The target is a DNA-binding NarL/FixJ family response regulator from Hansschlegelia, possibly a single domain of it.

Target sequence: MRVLILEDQAIVGLEVEAIVRARLPGATVTLAATIREGRDVARGTVDLALLDIDVADGKTYELASDLDRAGARVIFVSGSTRADTPQGLTHLAFISKPFSHFEIVRAIEEACAEAPRARRTEDL

Starting nanobody, numbered sequentially rather than by an antibody scheme: QVQLQESGGGLVQAGGSLRLSCTTSGLTSSTLFISWFRQAPGEEREFVGAIFLSYDRTDYADSVKGRFTISRDNAKNTFYLQMNSLKTEDTAVYYCAAFGEDEDIAGYLFYYWGQGTQVTVSS

The predicted pose of the binder on its target:
Amino acid sequence: MRVLILEDQAIVGLEVEAIVRARLPGATVTLAATIREGRDVARGTVDLALLDIDVADGKTYELASDLDRAGARVIFVSGSTRADTPQGLTHLAFISKPFSHFEIVRAIEEACAEAPRARRTEDL
Amino acid sequence: QVQLQESGGGLVQAGGSLRLSCTTSGLTSSTLFISWFRQAPGEEREFVGAIFLSYDRTDYADSVKGRFTISRDNAKNTFYLQMNSLKTEDTAVYYCAAFGEDEDIAGYLFYYWGQGTQVTVSS
């Protein structure tokens, strides 16, 4: 499983990575600090993405939409309010900062439990 | 309960080296990483670097990459911050901290902090 974490605050990105690796010990985890870096990672396969909304080079909504259409499970992890989410993205999981370990783990478990073969096959 | 105590701070000339120690007790399987932070007078606490406890992974702030190294001694429950090529802007109180699940509130992530050790880099 290939996981993208996009967060421009290094320590927050490490906190999320620690939780992801503890729950998904076989995962390949890539941290990105900018949308540009995140798009470079998204040229390859991404199965799960945890995205901050506000990063140094803008808002991640368009990247999130692209990843969602490509079949990745996308989770927002943000200090922004859920109410600002564009209509086409309101179905994506949203975790408010500050977050608990439990919230991140639950979102991962829900995403992995829903990894139906039809969605993965359709997107590949 | 998780406890951390820093040591090894002091006065050092610019360009010099210093090694800080973080002696720990009470770490559990819910402890995810050990980190170093620093705080200069009048400034916010700044991330320096971290070492993950469950796999071979370290990371560093850009300002210290290539100069600072985190290591551990499992037998002594001690983590080290080796600081090389020190600059006057490295002057701060250095804290080690453990990040993991709160002892009292399951699912809540928390930092357990040491009391800090002063590092002063003179020009």

All complexes here were modeled, and the binding outcomes are predictions from those models, not measurements.

## Variant 1: Leu32 to Lys

The binder's Leu32, in CDR1, packed against target Ala18. Following mutation to Lys, the binder was predicted to bind less tightly than the starting design. No reliable pose emerged, but a charge plausibly suited this nonpolar spot poorly.

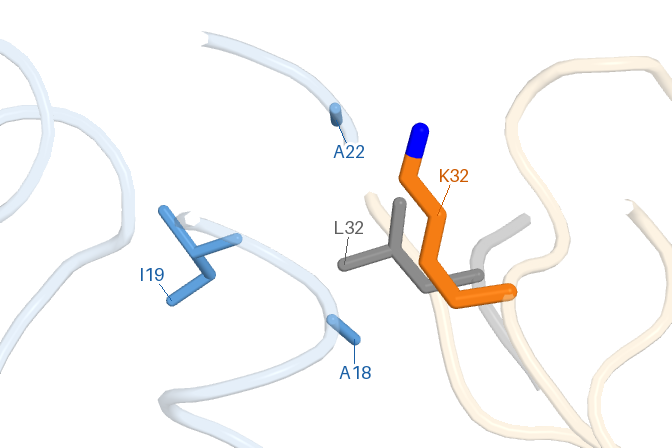
Leu32 to Lys near target Ala18, Ile19 and Ala22, with the old side chain gray, the new one orange and target residues blue. The close-ups each come from a single predicted structure, whose polar contacts are dashed; the text follows the consensus of the predictions, so the two can differ.

## Variant 2: Asp102 to Thr

Binder Asp102, in CDR3, had no consistent target contact. The Thr substitution was neutral for predicted affinity and was not kept. Thr made no lasting contact either, which probably explains the indifference.

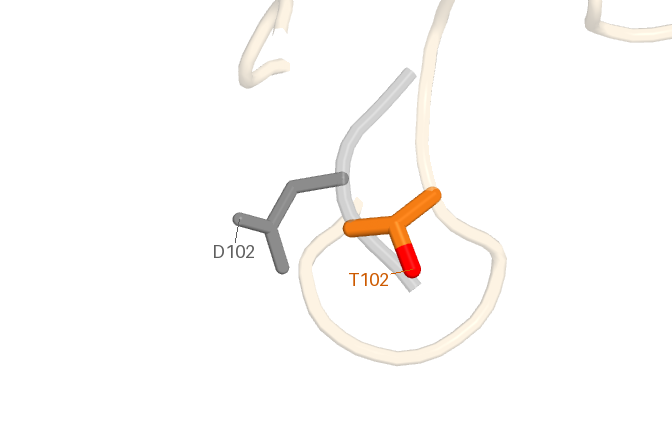
Asp102 to Thr, with no target residue close enough to show.

## Variant 3: Tyr108 to Leu

Tyr108, in CDR3, only grazed target Ser100. With Leu in place, modeled engagement roughly matched the starting design, which remained the current lead. Leu brushed target His101, and binder Arg57 no longer lay near target Arg21. Position 108 apparently contributed little at this stage.

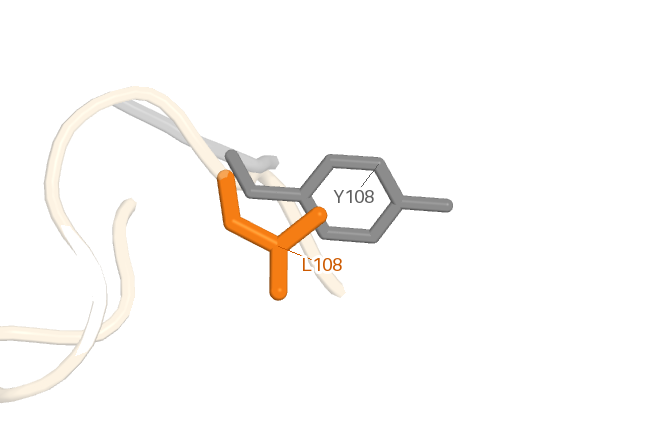
Tyr108 to Leu, with the old binder overlaid on the new pose and no target residue within range.

## Variant 4: Leu32 to Tyr

Leu32, resting on target Ala18, was next mutated to Tyr. This variant was predicted to bind more tightly and became the current lead. Tyr kept the same partner, so the contacts did not explain the gain, though a broad ring may cover the small alanine better.

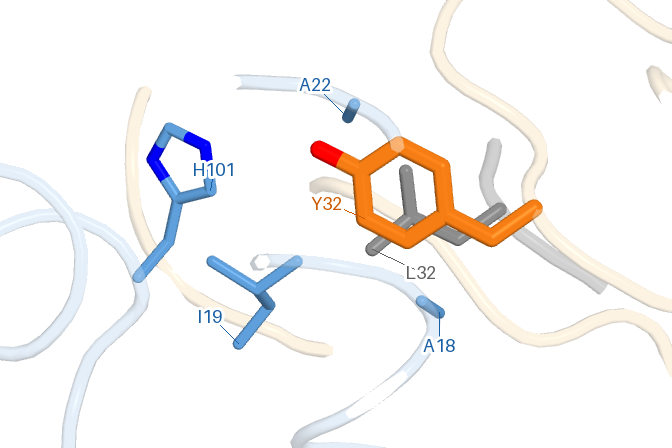
Leu32 to Tyr beside target Ala18, Ile19, Ala22 and His101.

## Variant 5: Arg57 to Tyr

Arg57, in CDR2, formed a salt bridge with target Glu17 while lying near the like-charged target Arg21. The Tyr substitution sharply reduced predicted affinity and was dropped. The pose was uncertain, but removing Glu17's positive partner was a plausible cause.

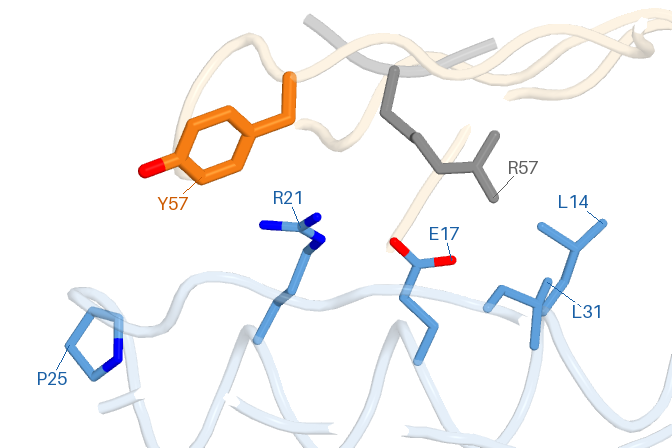
Arg57 to Tyr near target Leu14, Glu17 and Arg21.

## Variant 6: Leu109 to Met

Leu109, in CDR3, packed against target Ile19, Phe99 and His101. With Met in place, modeled engagement improved, making this the current lead. Met retained Ile19 and His101, while binder Phe99 reached target His101 and binder Glu101 gained a salt bridge to target Arg23. The flexible side chain may have let the loop settle more closely.

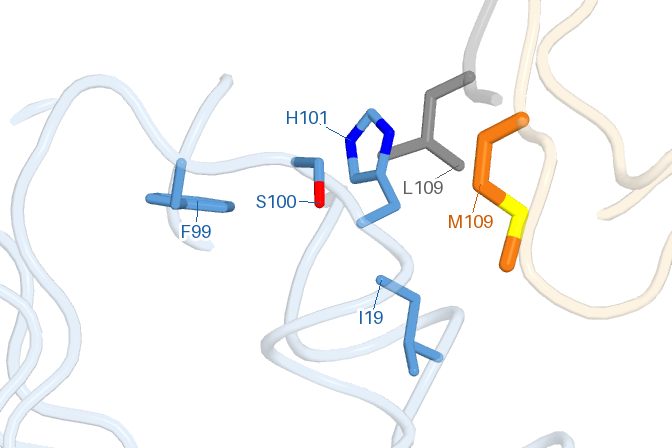
Leu109 to Met beside target Ile19, Phe99 and His101.

## Variant 7: Phe33 to Tyr

Phe33, in CDR1, lay across Ile11, Leu14, Glu15 and Ala18 on a target helix. Following mutation to Tyr, predicted binding was far weaker than the current lead's. Only Leu14 and Ala18 remained in contact, suggesting that this snug site had no room for a hydroxyl.

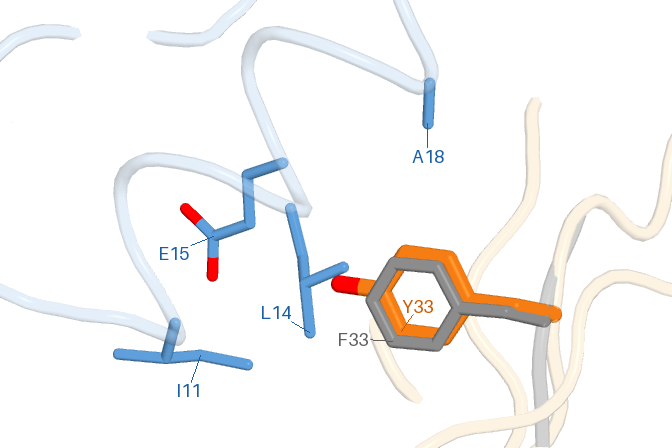
Phe33 to Tyr against target Ile11, Leu14, Glu15 and Ala18.

## Variant 8: Ala106 to Glu

Ala106, in CDR3, lightly touched target Arg23 and Phe102. The Glu substitution reduced predicted affinity and was discarded, although binder Met109 gained a backbone hydrogen bond to target His101. Glu merely grazed Arg23, forming no salt bridge, and may have been repelled by target Glu109.

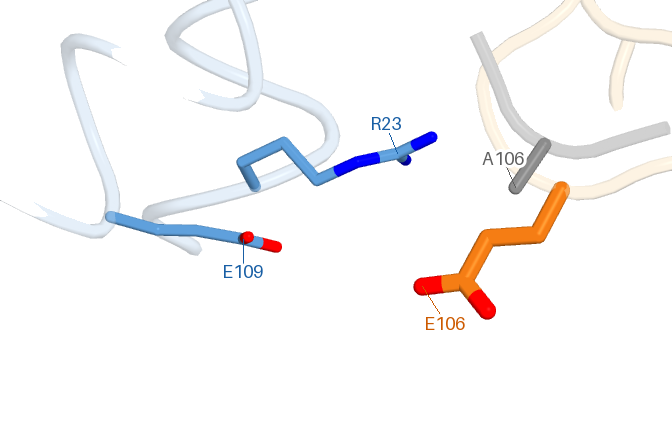
Ala106 to Glu near target Arg23 and Glu109.

## Variant 9: Phe99 to Tyr, Ala106 to Ser, Tyr111 to Leu

In CDR3, Phe99 packed against target Glu15, Ala18 and His101, Ala106 skimmed target Arg23 and Phe102, and Tyr111 rested on Glu15 and hydrogen-bonded to it. With Tyr99, Ser106 and Leu111 in place, modeled engagement was far worse than the current lead's.

Tyr99 kept only Glu15, Ser106 grazed Phe102, and Leu111 had no stable contact. Also lost were the binder-to-target pairings of Phe33 with Glu15, Glu101 with Arg23 and Tyr108 with Phe102. Poorer coverage of Glu15 probably contributed, but no single mutation could be blamed.

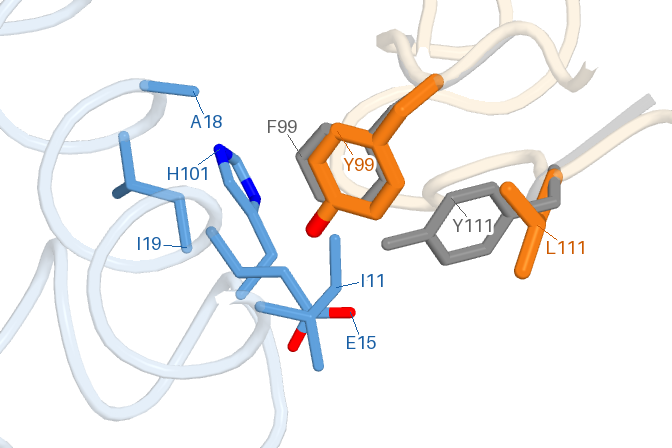
Phe99 to Tyr and Tyr111 to Leu around target Ile11, Glu15, Ala18 and His101.

## Variant 10: Phe33 to Ile, Arg57 to Lys, Ala106 to Arg

Phe33 spanned target Ile11, Leu14, Glu15 and Ala18, Arg57 paired with target Glu17, and Ala106 brushed target Arg23 and Phe102. Following all three mutations, the binder was predicted to bind much less tightly than the current lead.

Ile33 lost Ile11 and Glu15, while Lys57 preserved the salt bridge. Arg106 paired with target Glu109 but sat near the like-charged Arg23, and binder Tyr108 left Phe102. The losses at position 33 echoed variant 7, making it a suspect, though its effect was not isolated.

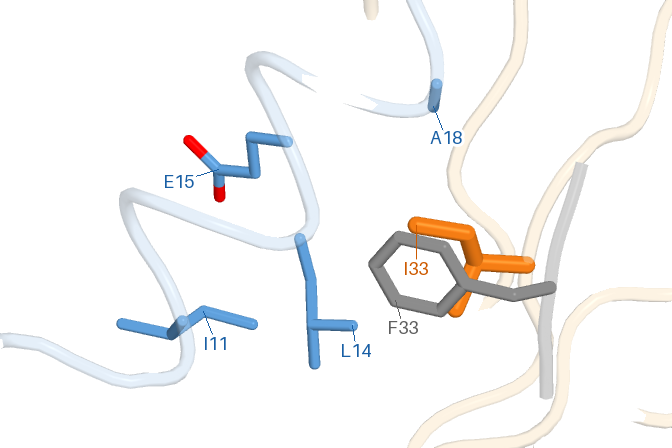
Phe33 to Ile against target Ile11, Leu14, Glu15 and Ala18.

## Variant 11: Tyr108 to Gly

In the current lead, Tyr108 packed against target Phe102. The Gly substitution lowered predicted affinity and was not kept. Gly only grazed target His101. Since Leu had been tolerated earlier, the cost may have reflected lost bulk or a looser loop rather than a need for a ring.

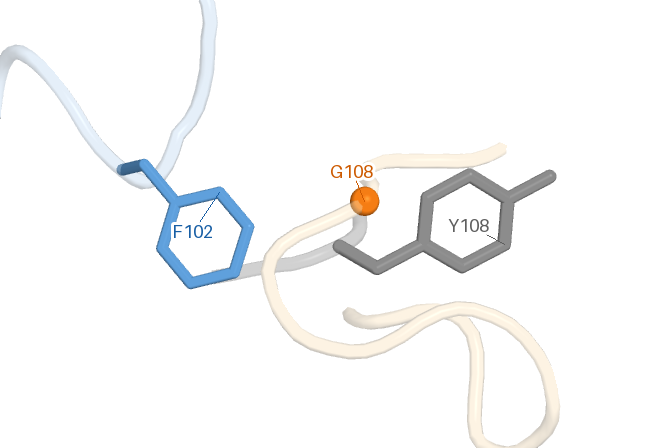
Tyr108 to Gly beside target Phe102.

## Variant 12: Phe52 to Arg, Asp56 to Gly, Met109 to Phe

In CDR2, Phe52 packed against target Leu14, Glu17 and Ala18, and Asp56 had no regular contact. Met109 lay on target Ile19 and His101. With Arg52, Gly56 and Phe109 in place, modeled engagement improved, and all three were carried forward in the current lead.

Arg52 packed against Leu14 and Glu17 and took over the Glu17 salt bridge from Arg57. Binder Ala50 gained contact with Leu14 as binder Asp59 lost it, and Gly56 stayed clear of the target. Phe109 added target Ala22 and Val105, plus a backbone hydrogen bond to His101. Both the relocated charge and the wider nonpolar contact could have helped.

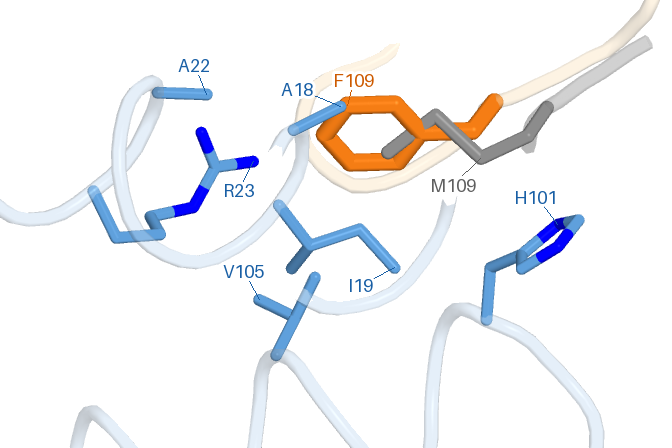
Met109 to Phe among target Ile19, Ala22, His101 and Val105.

## Variant 13: Ala106 to Leu

Ala106 still skimmed target Arg23 and Phe102. Following mutation to Leu, the binder was predicted to bind about as tightly as the current lead, which was retained. Leu made the same glancing contacts, suggesting that uncharged bulk mattered little at this edge.

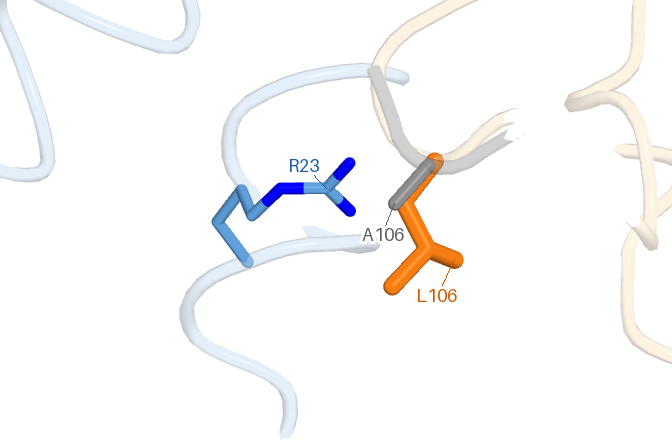
Ala106 to Leu near target Arg23.

## Variant 14: Phe109 to Ile

Phe109 contacted target Ile19, Ala22, His101 and Val105. The Ile substitution greatly reduced predicted affinity and was dropped. Ile lost Val105 and the backbone hydrogen bond to His101, and the binder's Ala50 and Glu101 parted from target Leu14 and Arg23. The shorter, branched side chain probably filled the site less well.

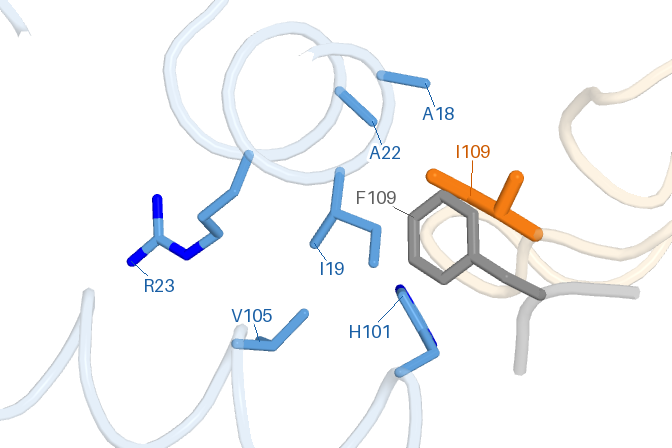
Phe109 to Ile among target Ile19, Ala22, His101 and Val105.

## Variant 15: Tyr111 to Lys

Tyr111 lay against target Glu15 and hydrogen-bonded to it. With Lys in place, modeled engagement was far worse than the current lead's. Lys formed a salt bridge with Glu15 and touched target Ile11, but binder Ala50 left Leu14, Arg52 stopped packing against Glu17, and Phe109 lost its backbone hydrogen bond. The charge pair apparently could not replace a rigid ring's support.

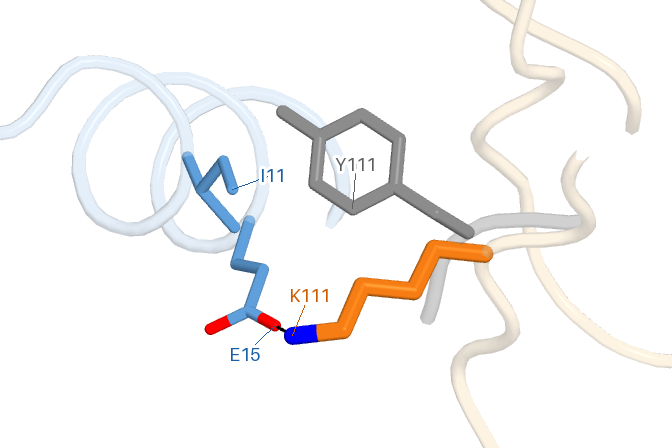
Tyr111 to Lys near target Ile11 and Glu15, with the old binder overlaid on the new pose.

## Variant 16: Phe99 to Lys

Binder Phe99 packed against target Glu15, Ala18 and His101. Following mutation to Lys, predicted binding was far weaker than the current lead's. No dependable pose was found, but this central position plausibly needed nonpolar packing more than a charge near Glu15.

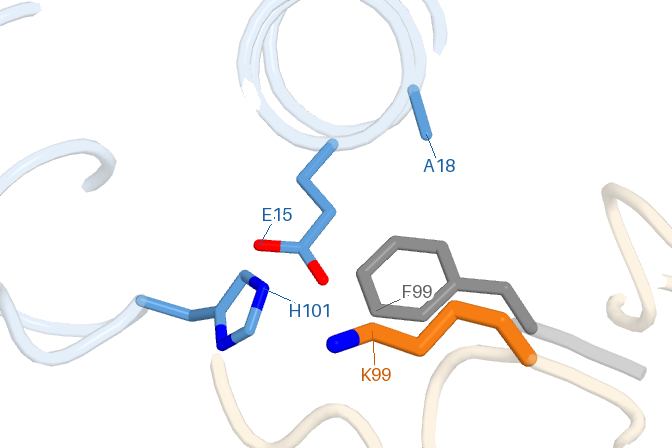
Phe99 to Lys near target Glu15, Ala18 and His101.

## What the predictions favor

Variant 12 was the best overall, with a confidently modeled interface and far stronger predicted binding than the starting design. It carried Leu32 to Tyr, Phe52 to Arg, Asp56 to Gly and Leu109 to Phe.

Final sequence: QVQLQESGGGLVQAGGSLRLSCTTSGLTSSTYFISWFRQAPGEEREFVGAIRLSYGRTDYADSVKGRFTISRDNAKNTFYLQMNSLKTEDTAVYYCAAFGEDEDIAGYFFYYWGQGTQVTVSS

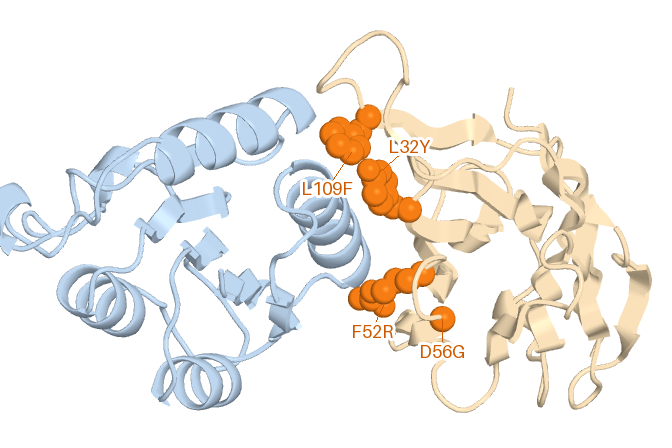
The final complex, with the target pale blue, the binder pale orange and side chains differing from the start as orange spheres.

The predictions favored aromatic coverage of the target's helical face. Binder Phe33 and Phe99 covered the region around target Glu15 and Ala18, Tyr32 lay over Ala18 and Ala22, and Phe109 reached between Ile19 and Val105. Framework Phe37 and Phe47, never varied, covered target Ile11. Target Glu15 was best served by Tyr111, which offered both a ring and a hydrogen bond.

Salt bridges belonged at the edges, with a positive binder residue such as Arg52 facing target Glu17 and binder Glu101 facing target Arg23. Binder position 108 favored some bulk, while Thr102 and Leu106 made little difference. The models argued against Lys at 32, 99 or 111, a hydroxyl on Phe33, Ile at 109, Glu at 106, Gly at 108, and leaving target Glu17 without a positive partner.